# Antibody swaps against a phage tail assembly chaperone

The target is the phage tail assembly chaperone protein (TAC) from Thermoactinomycetaceae.

Target sequence: MANKQAGYVSIKLDKQRKFKYTFNALVELEDILGKGFGQMEGNFKMKDLRSIVWAGLIHESPDLTVEEAGDLIDQAESIEAVAKAATEAIEMTVGNKKK

Starting Fv, numbered sequentially along each chain: VH: QVQLKESGPGLVAPSQSLSITCTVSGFYLSYVGINWVRQPPEKGLEWLGMIDSDGSTRYNSALKSRLSITKDNSKSQVFLKMNSLQTDDTARYYCAMSLIFLLLKYWGQGTLVTVSA VL: NIMMTQSPSSLAVSAGEKVTMSCKSSQSLNSGDLANFNFAWYQQKPGQSPKLLIYWASTRESGVPDRFTGSGSGTDFTLTINSVQTEDLAVYYCHQSLSGSTFGGGTKLEIK

The predicted pose of the binder on its target:
């Protein structure tokens, strides 16, 4: 569930949480993934999804570890639901024009 | 409002080079990939290649020797160059944007390039 | 060098009928931990740019009616339209992104 004005997408994990990607979080994520955001073909791993989820949650859970983000994924309704919510939230950040 | 718009020469003579510009608005080009896809009249879609957010490129192996894709993040522009054109390179040329997990979500309207003597 | 083969190449049906079209890849698209993330369907209406219809084999893009259903995995994928509408007149392309990017040859859907 996306909220354009607040810049987040809600996702149910252990509870309702908000995915939001700051530019700093995207920088960290790009380093962890070791590849560009336009290229996630072929060998997408669960560790990549885990890092993506972590980056989307640290805006309100700054002490969350990547391992704990993995535990949260286990509680989601599906991997597809998590990936969809993360993608929508990333798109909000990279798709905005600045004033 | 996300937009991609292709600008190209329209008509090109055989053996010459093609240059097309994709202008992107509504996205930061440094965070997305831009793909080139062409479609000959009344035929299917053919992926040509892409330039990723970090500037790395990939090309259709059948066309790789004739293609070059570059970009200018500050101008939000991506450039396709194709050498040694022949009449069967006549097609509508599209740019399309990719993002993490998703390929080709946003497309330009395409620009027709006719290769004719 | 993954080939994508679509069938049929064309079909014509009456509005309200169910349509099924097939796409086969020359090698399995199951790779990594997330199966099906390498397969999508695109719709191209006459005179328009292609439009992403279904991604990850079965997930509908925003705004796509629920009459469109994608299924399959590995090498065999199916697009189904439960009750075809006149606005569904288009060519449908399957697409792999496991290695580079390859479109199928397309299935042209006409409405009688």
């Amino acid at each position: 569930m996306a909220n354009k004005q607040a810049g987040y997408v809600s996702i149910k994990l252990d509870k309702q949480r908000k995915f939001k990607y700051t530019f700093n979080a995207l920088v960290e994520l790009e380093d962890i993934l070791g590849k560009g955001f336009g290229q996630m073909e072929g060998n997408f791993k669960m560790k990549d999804l885990r890092s993506i989820v972590w980056a989307g949650l640290i805006h309100e859970s700054p002490d969350l570890t990547v391992e704990e983000a993995g535990d949260l994924i286990d509680q989601a309704e599906s991997i597809e639901a998590v990936a969809k919510a993360a993608t929508e939230a990333i798109e909000m950040t990279v798709g905005n024009k600045k004033k | 409002q996300v937009q991609l718009k292709e600008s190209g020469p329209g008509l090109v003579a055989p053996s010459q080079s093609l240059s097309i510009t994709c202008t992107v608005s509504g996205f930061y080009l440094s965070y997305v990939g831009i793909n080139w896809v062409r479609q000959p009249p009344e035929k299917g879609l053919e992926w040509l290649g892409m330039i990723d957010s970090d500037g790395s490129t990939r090309y259709n192996s059948a066309l790789k020797s004739r293609l070059s894709i570059t970009k200018d993040n500050s101008k939000s522009q991506v450039f396709l160059k194709m050498n040694s054109l022949q009449t069967d390179d006549t097609a509508r040329y599209y740019c399309a944007m990719s993002l993490i997990f998703l390929l080709l979500k946003y497309w330009g309207q395409g620009t027709l390039v006719t290769v004719s003597a | 060098n993954i080939m994508m083969t679509q069938s049929p190449s064309s079909l014509a049906v009456s509005a309200g009928e169910k349509v099924t079209m097939s796409c086969k890849s020359s090698q399995s698209l199951n790779s990594g931990d997330l199966a099906n993330f390498n397969f999508a369907w695109y719709q191209q209406k006459p005179g328009q740019s292609p439009k992403l219809l279904i991604y990850w084999a079965s997930t509908r893009e925003s705004g796509v009616p629920d009459r469109f259903t994608g299924s399959g995995s590995g090498t065999d994928f199916t697009l189904t339209i439960n009750s075809v509408q006149t606005e569904d007149l288009a060519v449908y392309y399957c697409h792999q992104s496991l290695s580079g990017s390859t479109f199928g040859g397309g299935t042209k859907l006409e409405i009688k």

All structures and binding changes here were computed, not observed experimentally.

## Candidate 1

Light G100→I replaced a CDR-L3 glycine that only grazed target E41. Predicted binding was unchanged, so the starting design remained the running best. Isoleucine found no steady partner, which probably left its extra bulk unused.

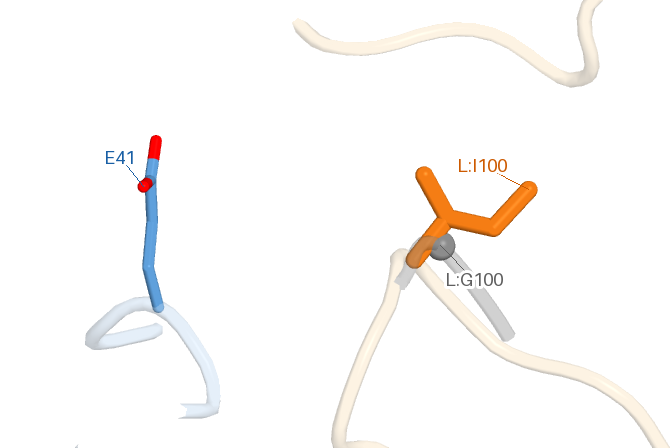
Light G100→I near target E41, with the old side chain gray, the new one orange and target residues blue. The close-ups each come from a single predicted structure, whose polar contacts are dashed; some don't hold up in repeat predictions, and the text doesn't count them.

## Candidate 2

Heavy Y28→T and G33→L in CDR-H1 came with light L34→I and F37→L in CDR-L1. Heavy Y28 had lain against target F23, V94 and N96, hydrogen-bonding backbone to backbone with V94, while G33 skimmed G38. Light L34 had touched target F44, and light F37 touched A83.

The modelled interface deteriorated sharply. Both new light residues reached target F44, but heavy T28 merely brushed V94. Losing the tyrosine's broad hydrophobic contact plausibly contributed, though the swaps cannot be separated.

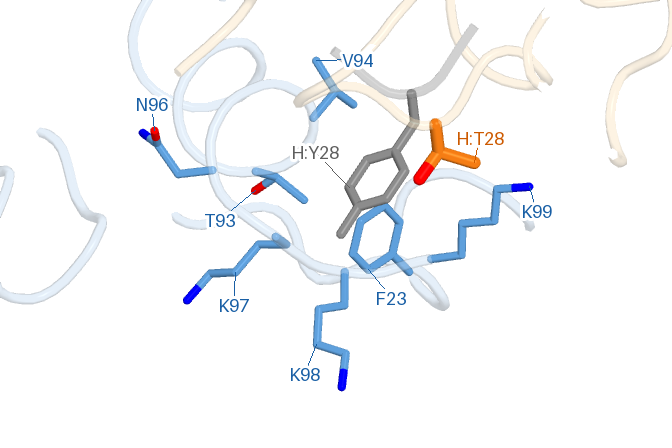
Heavy Y28→T near target F23, V94 and N96.

## Candidate 3

This candidate combined heavy R58→A, F101→L and L102→S with light N38→F. R58, in CDR-H2, had hydrogen-bonded to target Q39 and formed a salt bridge with E41. In CDR-H3, F101 had contacted target F44, I52 and A83, and L102 contacted T87. Light N38 had bonded to target G42's backbone.

Predicted binding held level. The polar bonds disappeared, heavy L101 kept only target F44, and light F38 rested against G42. Either the lost contacts mattered little or gains elsewhere offset them.

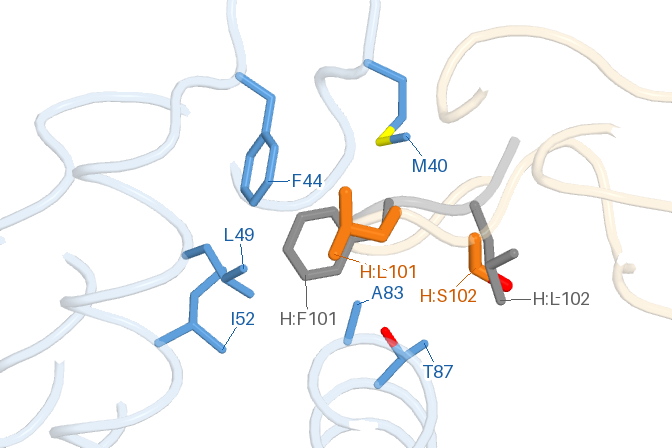
Heavy F101→L and L102→S near target F44, I52, A83 and T87.

## Candidate 4

Heavy R58→P alone removed the arginine that engaged target Q39 and E41. Predicted binding was unchanged. Proline made no lasting contact, suggesting that the salt bridge was dispensable, as it can be when water competes for the charges.

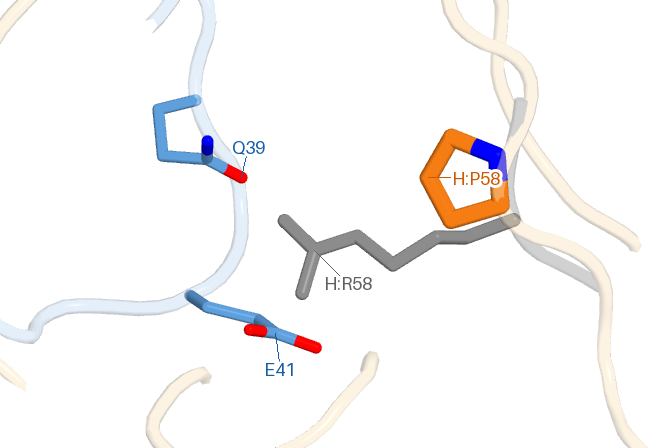
Heavy R58→P near target Q39 and E41.

## Candidate 5

The swaps were heavy M50→L, D52→Y and F101→M, plus light L34→M. In CDR-H2, M50 had grazed target G38, while D52 lay along G36, G38 and Q39 and bonded to G38's backbone. Heavy F101 and light L34 had shared target F44.

The candidate was predicted to bind more weakly. Both new methionines retained F44, and heavy Y52 bonded to target E41 instead of G38. Neighboring heavy S53 lost its bond to target F37, so the larger ring may have disturbed the fit along this loop.

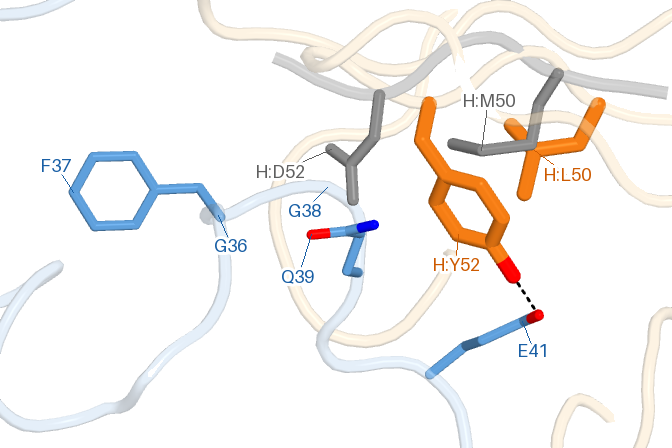
Heavy D52→Y and M50→L beside target G36 through Q39 and E41.

## Candidate 6

Light D33→Y replaced a CDR-L1 aspartate that touched target K45 and M46 and hydrogen-bonded to M46's backbone. Predicted binding was reduced. Tyrosine still touched M46 but lost the bond and K45. A short carboxylate probably suits this spot, accepting a backbone hydrogen bond beside a lysine.

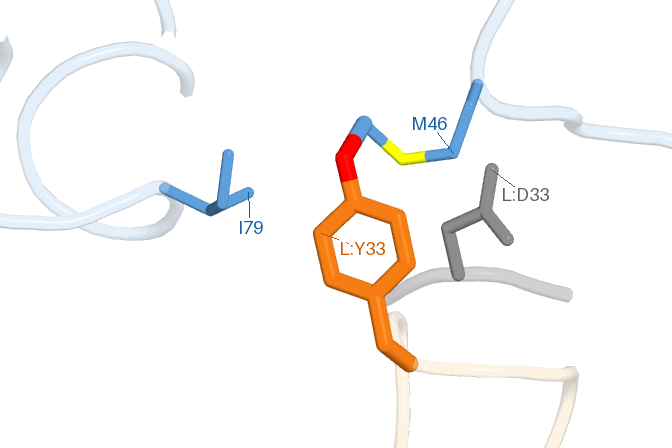
Light D33→Y near target M46 and I79, with the old binder laid onto the new pose.

## Candidate 7

Heavy L99→G removed a CDR-H3 side chain resting against target E91 and V94. The modelled interface was no better or worse. Glycine only skimmed target G38, but heavy L102 and light N38 picked up F44, perhaps compensating.

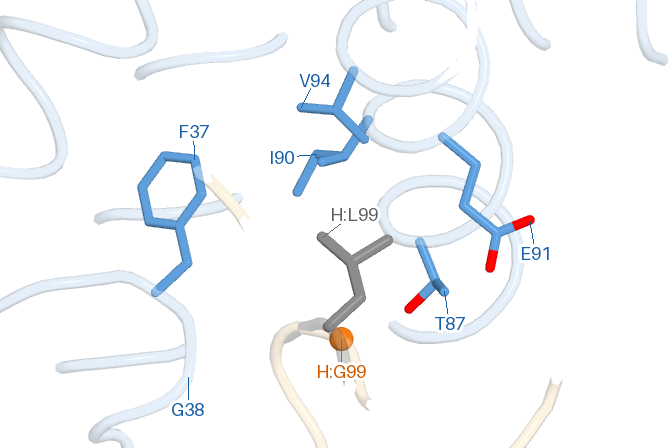
Heavy L99→G near target G38, E91 and V94.

## Candidate 8

Heavy G33→A added a methyl group where glycine had lightly touched target G38. This was predicted to destabilize the complex. Alanine made the same faint contact. Heavy R58 and F101 lost some packing, but they did so harmlessly in candidate 7, so the contacts leave this result unexplained.

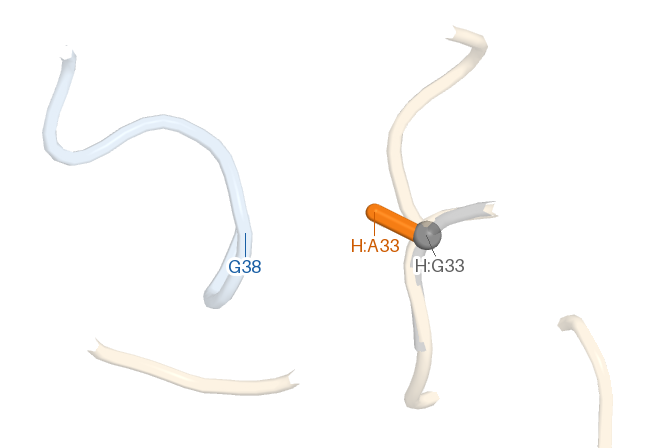
Heavy G33→A beside target G38.

## Candidate 9

Heavy D54→R reversed the charge of a CDR-H2 residue in marginal contact with target E30 and G36. Predicted binding improved, and this became the running best.

Arginine formed salt bridges with target E30 and D31, bonded to E30's backbone and leaned against G36. Heavy S53 also gained a bond to E30. The likely benefit came from replacing a carboxylate that faced an acidic patch with a side chain able to hydrogen-bond to it.

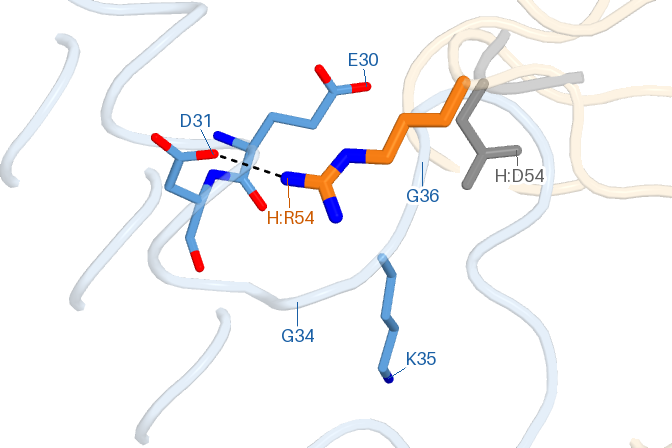
Heavy D54→R near target E30, D31 and G36.

## Candidate 10

Heavy R54→Q replaced the arginine newly paired with target E30 and D31. Predicted binding stayed about the same, and arginine was retained. Glutamine hydrogen-bonded to E30 and touched G36 without any salt bridge. Removing aspartate's negative charge may therefore have mattered more than adding a positive one.

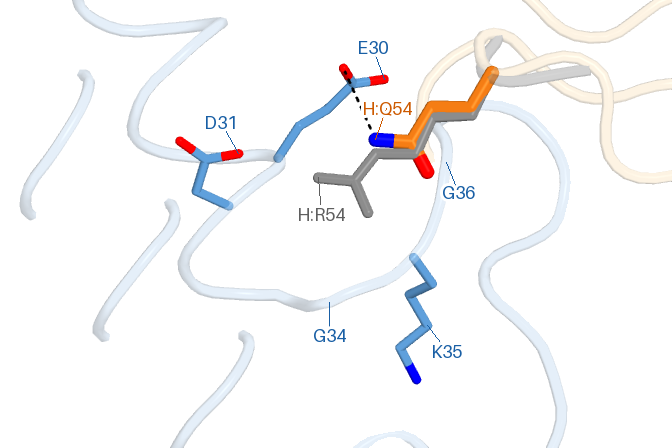
Heavy R54→Q near target E30, D31 and G36.

## Candidate 11

Heavy D52→N and R58→P joined light Y55→L and L98→Y. Heavy D52 had touched target G36 and Q39, and R58 paired with E41. Light Y55, in the framework, had grazed target K84, while L98 in CDR-L3 made a backbone bond with G42.

Predicted binding was unchanged. Heavy N52 kept target G36 and bonded to Q39, light Y98 shifted to N43, and light L55 had no stable partner. Asparagine's resemblance to aspartate probably helped preserve the fit.

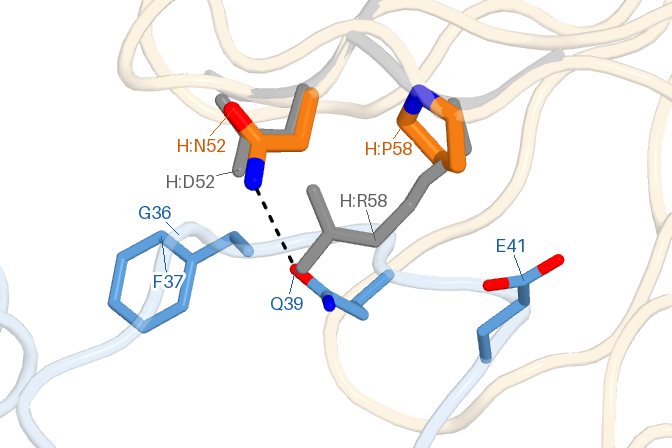
Heavy D52→N and R58→P near target G36, Q39 and E41.

## Candidate 12

Heavy Y31→N accompanied light S31→F, G32→S and D33→P. The CDR-H1 tyrosine had nestled against target F23, L26, F37 and V94. Light S31 had skimmed target G42 through F44, G32 bonded to N43, and D33 bonded to the backbones of F44 and M46.

The candidate was predicted to bind far more weakly. Heavy N31 lost target L26 and F37. Light F31 reached target K45, but S32 and P33 made none of the former bonds. Proline lacks a backbone NH, and asparagine covers hydrophobic surface poorly, so both chains probably suffered.

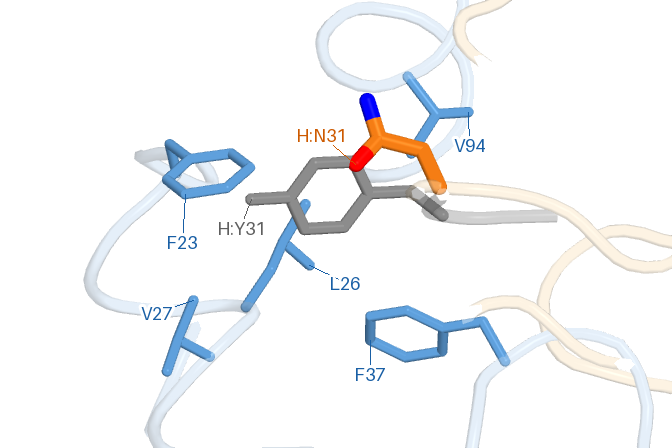
Heavy Y31→N near target F23, L26, F37 and V94.

## Candidate 13

Heavy Y28→P, Y31→E and L102→Y came with light L98→V. The tyrosines had covered the target patch around F23 and V94. Heavy L102 had grazed target G38 and M40, and light L98 bonded to G42.

The modelled interface deteriorated. Heavy P28 kept only target F23, and heavy E31 put a negative charge near target E30. Heavy Y102 touched target G38, while light V98 lost its bond. Reduced aromatic coverage and charge repulsion were plausible causes.

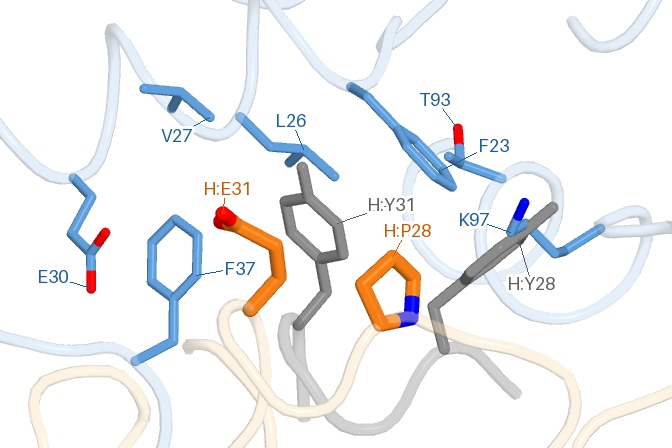
Heavy Y31→E and Y28→P near target F23, L26, E30 and F37.

## Candidate 14

Heavy G33→S and D52→E were combined with light S31→T and N38→T. The heavy residues had bordered target G36 through Q39. Light S31 had brushed target G42 through F44, and N38 bonded to G42.

Predicted binding was reduced. Heavy S33 gained a bond to target G38, E52 shifted toward that residue, and light T38 traded its bond for packing. Heavy S53 lost bonds to target E30 and F37, again hinting that enlarging position 52 unsettled CDR-H2.

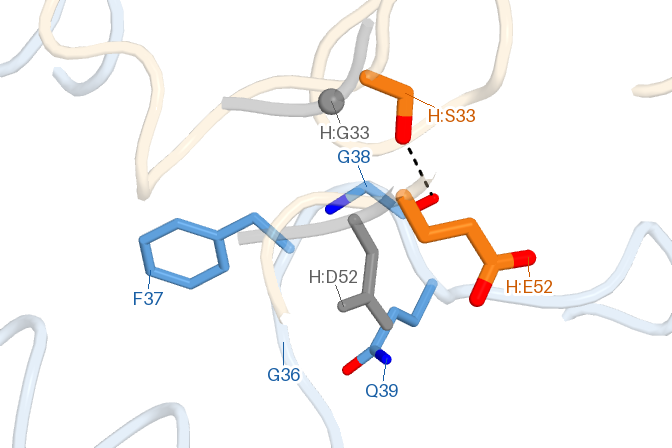
Heavy D52→E and G33→S beside target G36 through Q39.

## Candidate 15

Heavy I100→T changed a CDR-H3 residue that contacted target F37, M40 and I90 and made backbone bonds with G38 and M40. Predicted binding was unchanged. Threonine only brushed target F37 and I52, but heavy F101 gained L49 and heavy L102 gained T87, so the loop may have compensated.

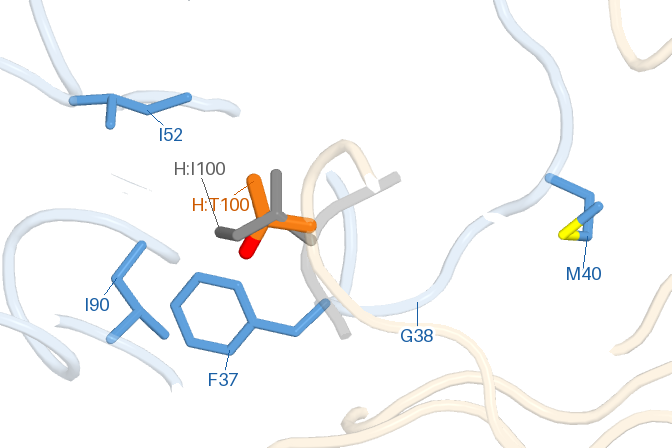
Heavy I100→T near target F37, M40, I52 and I90.

## Candidate 16

The swaps were heavy G26→L, G33→Y and R54→G, plus light N38→D. Heavy G26 had skimmed target V94 through K97, G33 skimmed F37 and G38, and R54 engaged E30 and D31. Light N38 had bonded to target G42.

Predicted binding held steady. Heavy L26 made backbone bonds with target N96 and K97, heavy Y33 bonded to the backbone from G38 through M40, and light D38 bonded to N43. These may have offset the arginine's lost contacts. Position 33 evidently could accommodate bulk in this combination.

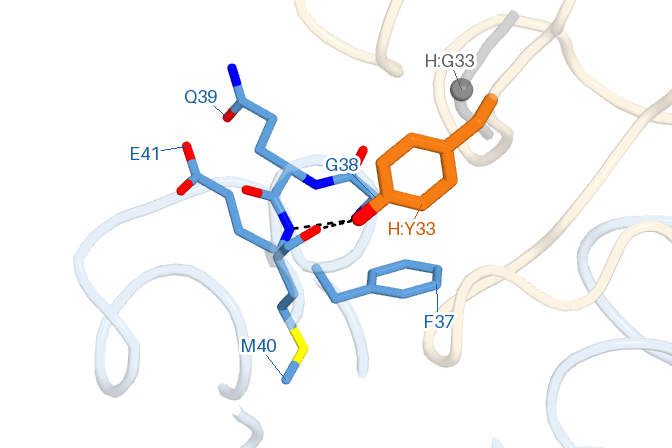
Heavy G33→Y beside target G38, Q39 and M40.

## Candidate 17

Heavy G26→D and F27→V joined light D33→N and G100→Y. In CDR-H1, G26 had grazed target V94 through K97, and F27 lay against E91, V94 and G95. Light D33 had bonded to target F44 and M46, and G100 to E41.

Together they were predicted to destabilize the complex. Heavy D26 stayed peripheral, V27 lost target E91, and both light positions lost their bonds. As in candidate 6, giving up light D33 may have contributed.

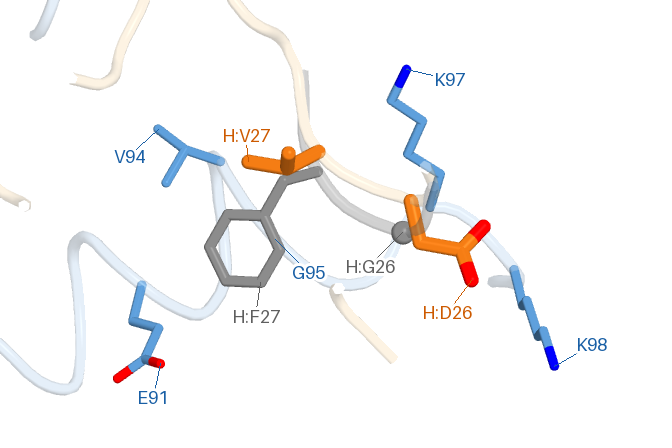
Heavy F27→V and G26→D near target E91, V94, G95 and K97.

## Candidate 18

Heavy S30→R and Y31→F came with light N38→F and L98→V. Heavy S30 had no steady partner, and Y31 contacted target F23, L26, F37 and V94. Both light residues had bonded to target G42's backbone.

The candidate was predicted to bind more tightly and became the running best. Heavy R30 formed a salt bridge with target E30, and heavy F31 added V27 to the tyrosine's contacts. Light F38 lay against target E41, G42 and F44, while V98 kept its backbone bond. Better charge pairing and hydrophobic coverage probably helped, though no swap was isolated.

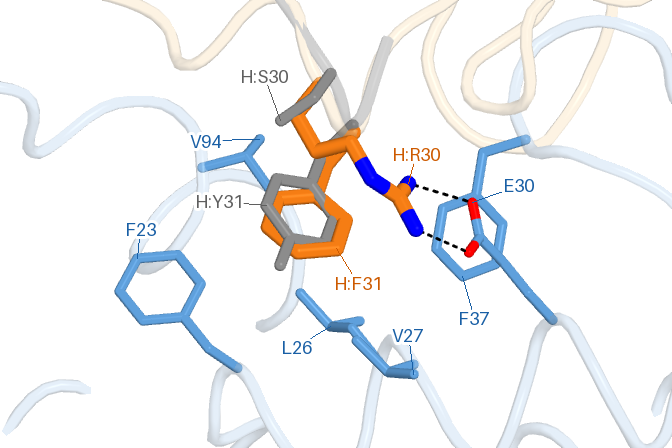
Heavy Y31→F and S30→R near target F23, L26, V27, E30, F37 and V94.

## The final design and what the predictions favor

Candidate 18 was the best overall, carrying heavy S30→R, Y31→F and D54→R with light N38→F and L98→V. Its interface was modelled confidently, and its predicted binding was much better than the starting design's.

Final sequence: VH: QVQLKESGPGLVAPSQSLSITCTVSGFYLRFVGINWVRQPPEKGLEWLGMIDSRGSTRYNSALKSRLSITKDNSKSQVFLKMNSLQTDDTARYYCAMSLIFLLLKYWGQGTLVTVSA VL: NIMMTQSPSSLAVSAGEKVTMSCKSSQSLNSGDLANFFFAWYQQKPGQSPKLLIYWASTRESGVPDRFTGSGSGTDFTLTINSVQTEDLAVYYCHQSVSGSTFGGGTKLEIK

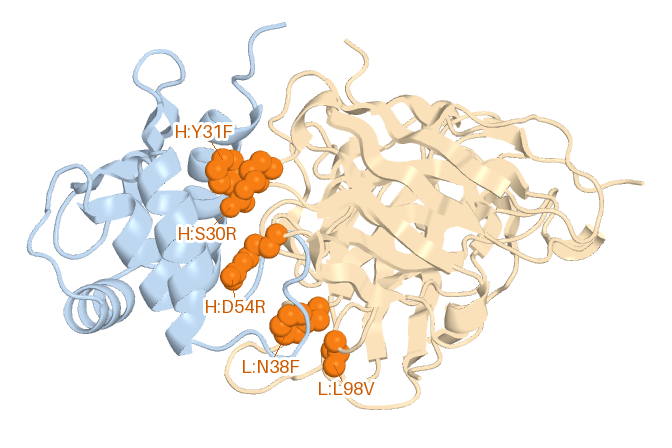
The final complex, with the target pale blue, the binder pale orange and side chains that differ from the start as orange spheres.

The predictions favor aromatics at heavy 27, 28 and 31, covering the target surface around F23, L26, F37 and V94. Every candidate that gave up one of these rings fared worse, although always alongside other swaps.

Near target E30 and D31, they favor arginine or glutamine at heavy 54, and arginine at heavy 30 was part of an improved combination. Acidic residues at heavy 31 and 54 are best avoided.

Along the target loop from G36 to M46, the models favor preserving backbone hydrogen bonds, with aspartate at light 33 and a short aspartate or asparagine at heavy 52. Glycine is the safest choice at heavy 33, where alanine alone reduced predicted binding. Hydrophobic residues at heavy 101 and light 34 and 38 surround target F44 in the final model. Heavy 58, 99 and 100 and light 100 each tolerated a single swap, so contacts alone were a poor guide to which side chains mattered.